# Designing a minibinder against Cas2

The target was the CRISPR-associated protein Cas2 from Hyphomicrobiales.

Target sequence: MAVYIVSYDLRAPGRDYSTLYARLGQWKAVRGLESVWFINWDTTPVKIRDDLRQYVDANDLLFVAELKGPSAWSGLYGNAAQMLVTWIDNGSR

Starting minibinder sequence: SAYREIERLFKEMVENGASESLLRELVRAANSPEYRNALGLYFADNIAPGKYYEAYKEIFRKLIEIAREEGLPKLQKAFEFLLERLIEIEKENQ

Predicted structure:
Amino acid sequence: MAVYIVSYDLRAPGRDYSTLYARLGQWKAVRGLESVWFINWDTTPVKIRDDLRQYVDANDLLFVAELKGPSAWSGLYGNAAQMLVTWIDNGSR
Amino acid sequence: SAYREIERLFKEMVENGASESLLRELVRAANSPEYRNALGLYFADNIAPGKYYEAYKEIFRKLIEIAREEGLPKLQKAFEFLLERLIEIEKENQ
């Protein structure tokens, strides 16, 4: 299991992105900032990116990275901080 | 906010039953991109990680029927996508 950060810049005002959000939800991703999500999953950044590209426009921007080192934050949405602490502690790698 | 209104509707339907009035209120709201995006976010935050899969599936089936009756094909497809994702989540949790 690894922890991934997914971020996007959605550039089509008024477009329905509900499918993008629902796909992230299917993976049990947690949203920590308006456009930043965290996923705990045994996968790769390329697989995440290629899957999510199906739900965005050609002009939309996607970024995916594995969290391998120390992380810090000042406020996150909902329970994302608690989930990150749990996932990072469980990984302890 | 659109997210809080979506939250109110789903909580009421899960706790007290999905009346036709509540379902039609949600269909009217989700016919706008703002509320449909809020629905997707609410799905990810609350429905996908939850435990009321049977109740949510029944709600989405009813929403699909209302969207079809009212001739709202884009909204119908959005609800169908959410239902399909929910069914797949349920299978993966088994």

All structures and outcomes described here were predicted by computation, and none has been checked in the laboratory.

## Helix 3 and its target partners

The first design carried F43L, in helix 3 of the binder, where the phenylalanine rested against target A22. The calculation strongly disfavored it relative to the starting design. No reliable binding arrangement emerged, so the leucine's contacts were unknown. Because alanine has so small a side chain, a broad, flat ring may have covered this part of the target helix better than leucine could.

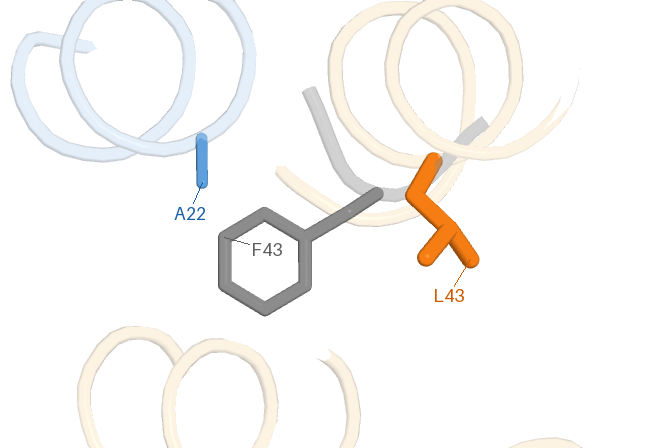
The F43L change beside target A22, with the old side chain in gray, the new one in orange and the target's residues in blue. Only one of the repeated predictions is pictured each time, with dashes for its possible hydrogen bonds; the discussion ignores those that don't recur across predictions.

F43I + D45E altered the same ring over target A22, together with an aspartate that formed a salt bridge to R31 on a target strand. Predicted binding was far weaker, and the binder could not be placed with confidence. Isoleucine, like leucine, lacks a ring, while glutamate keeps the negative charge but holds it farther out. Either change could have been responsible.

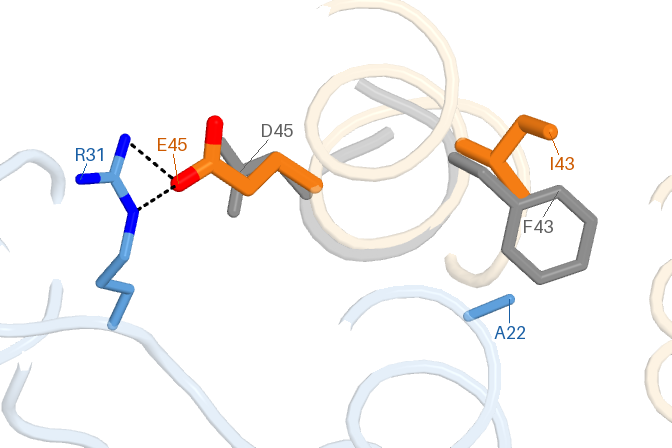
F43I + D45E, shown with target A22 and R31.

R36F replaced a helix 3 arginine that lay against D16 in a target loop and formed a salt bridge with it. This design was heavily disfavored by the calculation, which left the complex uncertain. Phenylalanine cannot pair with a carboxylate, so losing the charged partner for target D16 was a likely cause.

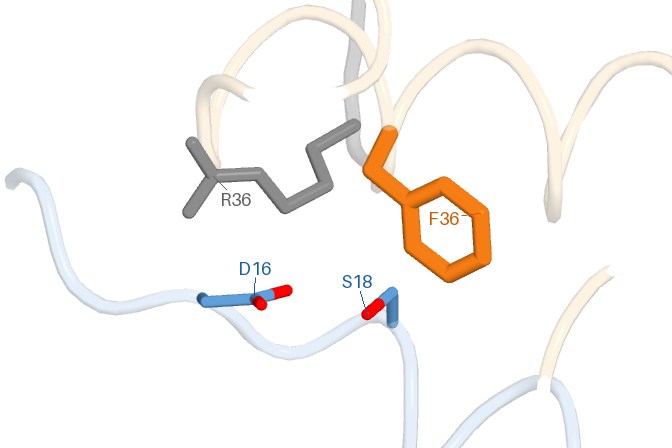
R36F, shown with target D16 and S18.

## The ends of the binder and its helical faces

Y3R + N93T changed both ends of the binder. In helix 1, Y3 only grazed target R31, and in helix 5, N93 made a hydrogen bond to target K28. The pair gave much weaker predicted binding than the starting design, with no dependable model of the interface. An arginine near target R31 might have been repelled, and threonine might have been too short to reach target K28, but the two effects could not be separated.

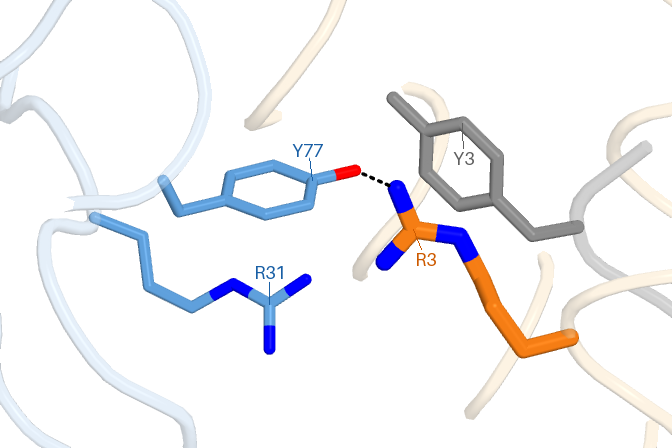
The Y3R change, shown with target R31 and Y77.

Next came E88Y in helix 5, where the glutamate was hydrogen-bonded to target Q26. The calculation disfavored it by a wide margin and did not settle on a trustworthy complex. Tyrosine can also form hydrogen bonds, but its bulky, rigid ring may have fitted poorly in the space that glutamate had occupied.

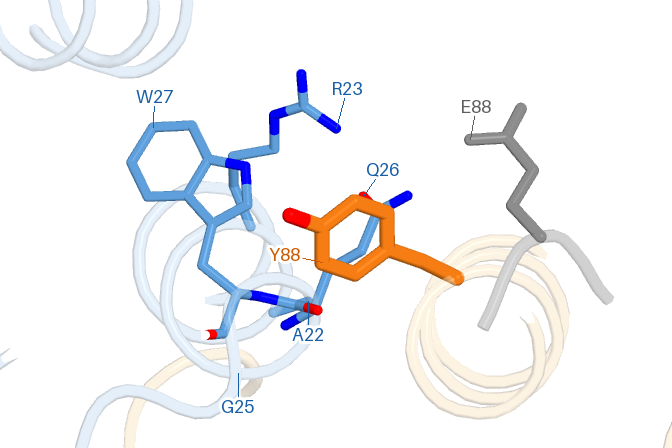
E88Y overlaid on the earlier design's pose, near target A22, R23, G25, Q26 and W27.

R36I + G40R combined two helix 3 changes. R36 supplied the salt bridge to target D16, and G40 sat in light contact with target S18, Y21 and A22. Predicted binding fell sharply, and the binder's placement became uncertain. Isoleucine removed the charge facing target D16, while arginine added a long side chain where glycine may have let the helices approach closely. Both were plausible causes. The starting design remained the best design so far.

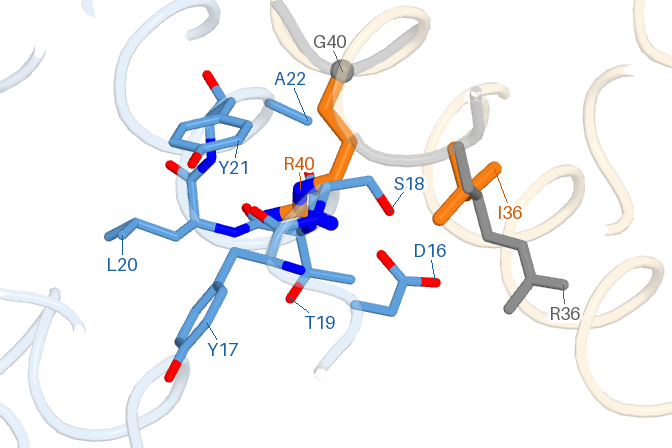
R36I + G40R overlaid on the earlier design's pose, beside the target stretch from D16 to A22.

## The loop after helix 3 and the flanking helices

Y52N changed a binder loop residue that had no lasting contact with the target. The calculation favored this design, making it the best design so far, and N52 was carried forward. The asparagine made no persistent target contact either, so the contacts did not explain the gain. An effect on the loop's own shape was one possibility.

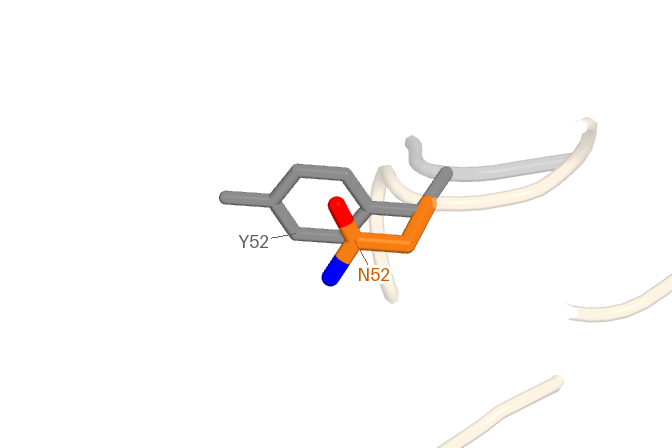
Y52N, with no target residue close enough to be drawn.

In the same loop, A48F replaced an alanine that nestled against target G25. Compared with the Y52N design, predicted binding was far weaker, and no convincing complex was found. Glycine leaves the target's backbone exposed, so a methyl group can sit very close to it. A phenyl ring probably needed more room than this spot offered.

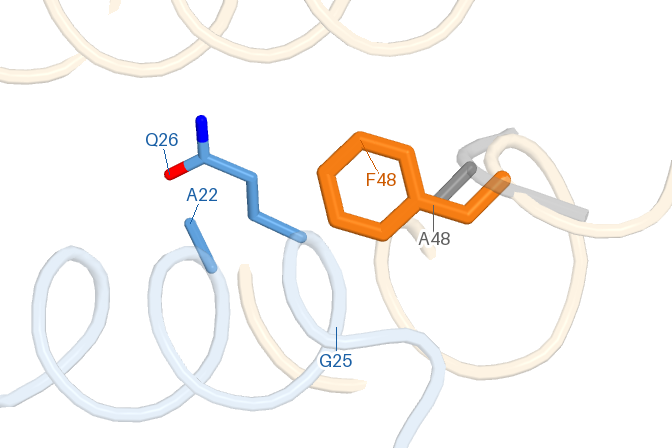
A48F, shown with target A22, G25 and Q26.

F81I altered a helix 5 phenylalanine that lay across target T19, A22 and Y55. It was strongly disfavored by the calculation, and its contacts could not be assigned reliably. The smaller, branched isoleucine probably could not span that patch or offer the same flat surface to the target's tyrosine.

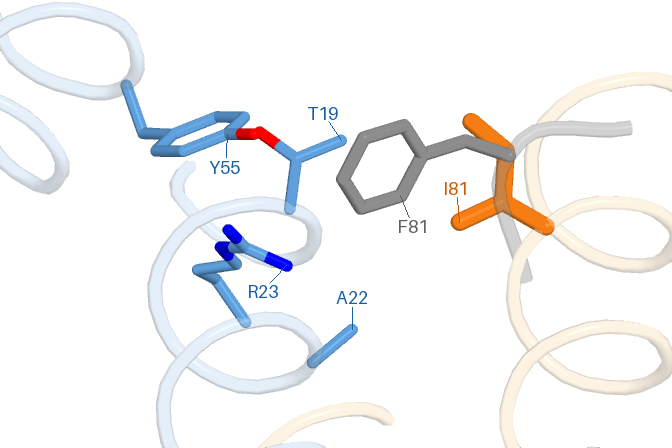
F81I, shown with target T19, A22, R23 and Y55.

R36W returned to the binder arginine paired with target D16. Much weaker predicted binding followed, again without a well-defined complex. Tryptophan is large and can donate a hydrogen bond, but it carries no charge. Together with R36F, this suggested that bulk could not substitute for the salt bridge.

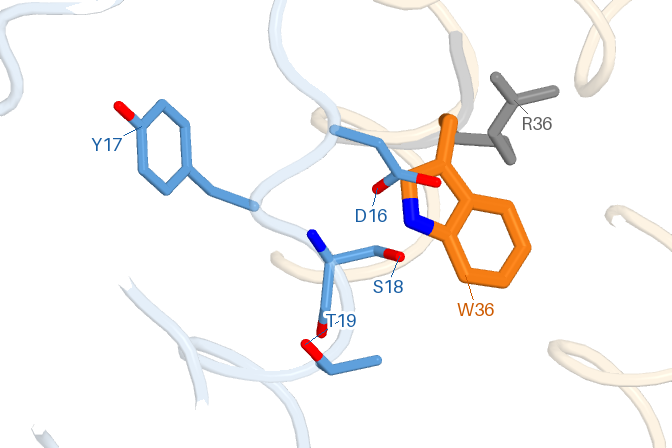
R36W overlaid on the earlier design's pose, near target D16, Y17, S18 and T19.

## The far end of helix 5

N93Q lengthened the binder side chain that was hydrogen-bonded to target K28. Predicted binding was essentially unchanged, and the change was not kept. Q93 only brushed target K28, while binder E88 showed a hydrogen bond to target Q26, as it had in the starting design. The bond at position 93 may have contributed little, or the one from E88 may have offset its loss.

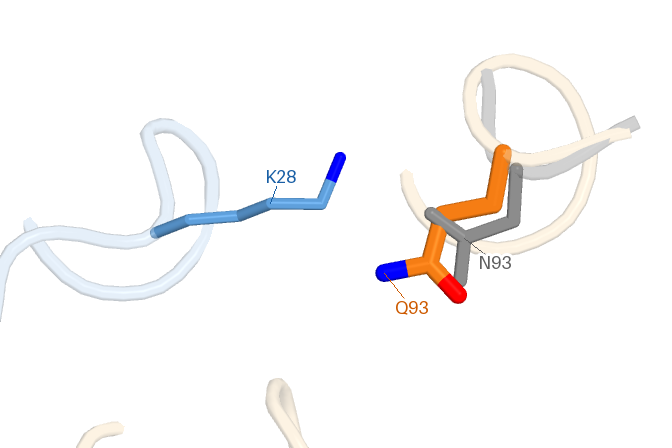
N93Q, shown with target K28.

I89V shortened a helix 5 side chain that leaned on target Q26. Predicted binding was stronger, and this became the best design so far, carrying Y52N + I89V. The valine still touched target Q26. Nearby, binder R85 gained contact with target A22, and binder E88 settled against target Q26. Removing one carbon may have allowed helix 5 to sit more snugly while keeping a nonpolar contact at position 89.

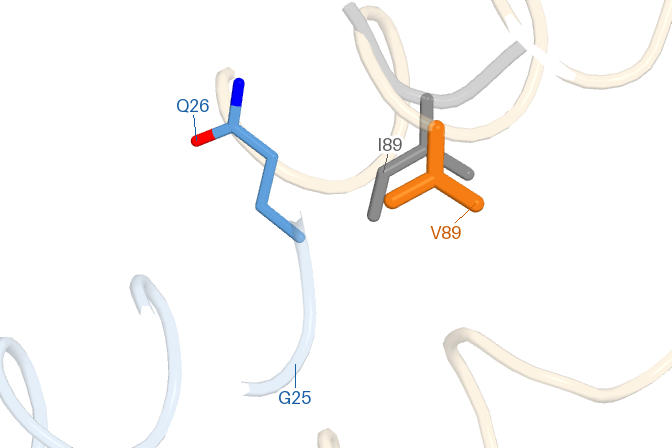
I89V, shown with target G25 and Q26.

## Polar contacts from helices 3 and 5

N37Q + R85K made two chemically conservative changes. In helix 3, N37 formed hydrogen bonds to the backbone of target R15, Y17 and S18 and touched target D16, Y17 and Y21. In helix 5, R85 lay against target A22 and Q26, made a hydrogen bond to the latter, and sat near the similarly charged target R23.

The calculation strongly disfavored the pair and produced no credible placement. Bonds to a backbone demand precise geometry, which the longer glutamine may have missed. Lysine, for its part, lacks arginine's flat, hydrogen-bonding guanidinium group. Neither change was tried alone, so their shares of the loss were unknown.

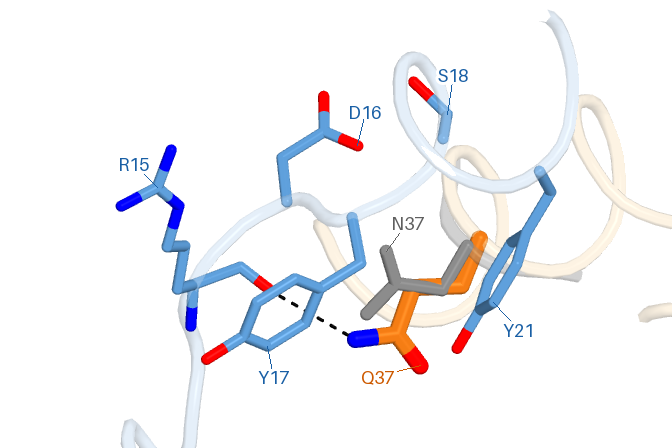
The N37Q change, shown with target R15, D16, Y17, S18 and Y21.

R36K put a different positive side chain in place of the arginine bridging to target D16. Predicted binding was weaker than for the best design so far, though the drop was smaller than with the uncharged replacements. The lysine kept both the close contact and the salt bridge with target D16. Charge therefore seemed to account for much of this position's value, with arginine's longer reach or broader tip perhaps supplying the rest.

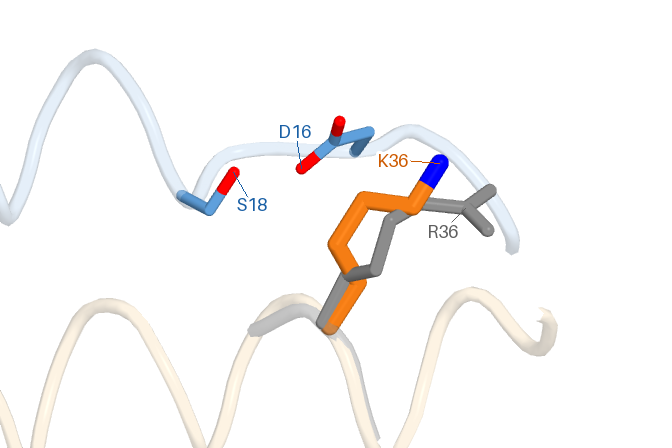
R36K, shown with target D16 and S18.

## Helix 5 and the binder loop

L82I changed a helix 5 leucine that made only glancing contact with target A22. The design was heavily disfavored by the calculation, and its binding arrangement was unresolved. So marginal a contact did not explain so large a loss. Isoleucine branches closer to the backbone and might have disturbed the binder's own packing in this sequence.

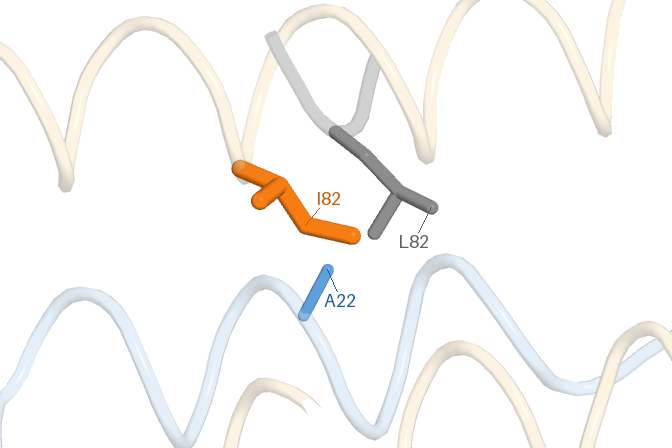
L82I, shown with target A22.

P49L + L82I paired that same change near target A22 with the replacement of a loop proline that had no consistent target contact. Predicted binding was stronger than for the Y52N + I89V design, and both changes were kept. L49 now rested against target K28, binder F43 gained contact with target G25, and I82 still only skimmed target A22.

Leucine may have made use of the hydrocarbon portion of the target lysine, and removing proline may have let the loop adjust. Adding P49L had reversed the outcome of L82I alone, so any penalty from the isoleucine depended on its context. P49L was never tried by itself, which left it unclear whether I82 helped or was merely tolerated.

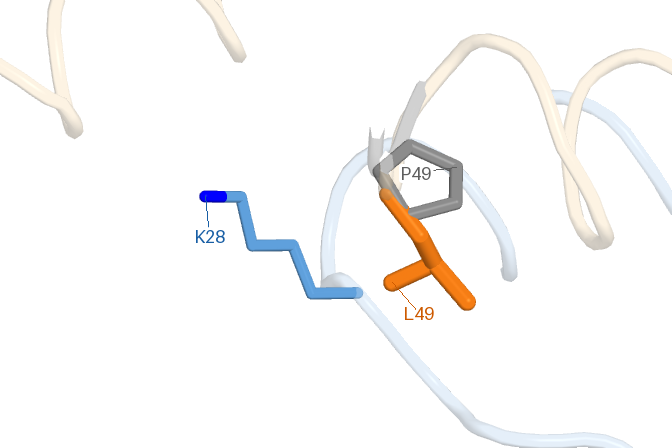
The P49L change, shown with target K28.

## The interface as a whole

The best design overall carried P49L + Y52N + L82I + I89V. Its predicted binding was far stronger than that of the starting design, and its interface was modelled with confidence.

Final minibinder sequence: SAYREIERLFKEMVENGASESLLRELVRAANSPEYRNALGLYFADNIALGKNYEAYKEIFRKLIEIAREEGLPKLQKAFEFILERLIEVEKENQ

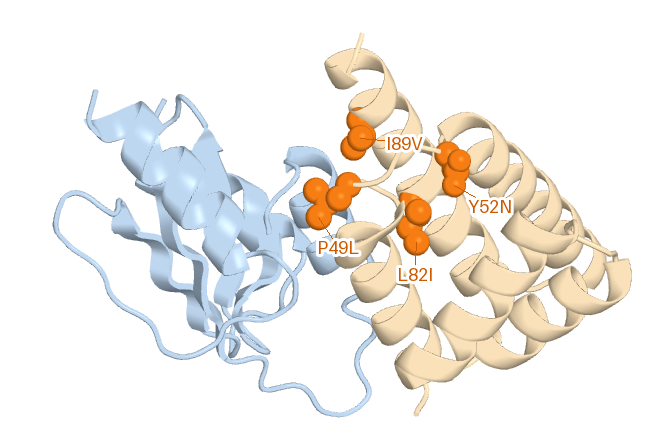
The whole final complex, with the target in pale blue, the binder in pale orange and the side chains that differ from the start as orange spheres.

Against the target loop around D16, the predictions favored arginine at binder position 36, with lysine a weaker substitute and aromatic residues much poorer. The best design also kept N37, whose short amide bonded to the target backbone, although that position was only ever changed in a pair.

Along the target helix from T19 to Q26, the predictions favored phenylalanine at binder positions 43 and 81 over the aliphatic replacements tried. Smaller residues were preferred at close contacts: alanine over phenylalanine at 48, facing target G25, and valine over isoleucine at 89, facing target Q26. That glutamine also met binder R85 and E88, and tyrosine at 88 was strongly disfavored. Near target K28, leucine at binder position 49 was favored in the presence of I82, while asparagine and glutamine served about equally at 93. Away from the target, asparagine was preferred to tyrosine at binder position 52.

On the target strands, binder L41 and A44 covered W37, with L41 also reaching target Y21 and R31, and binder D45 paired with target R31. These contacts persisted, but none of these positions was varied alone. Overall, the predictions favored keeping the arginine at 36 and both phenyl rings, avoiding extra bulk at 48 and 88, and making modest adjustments around target Q26 and K28.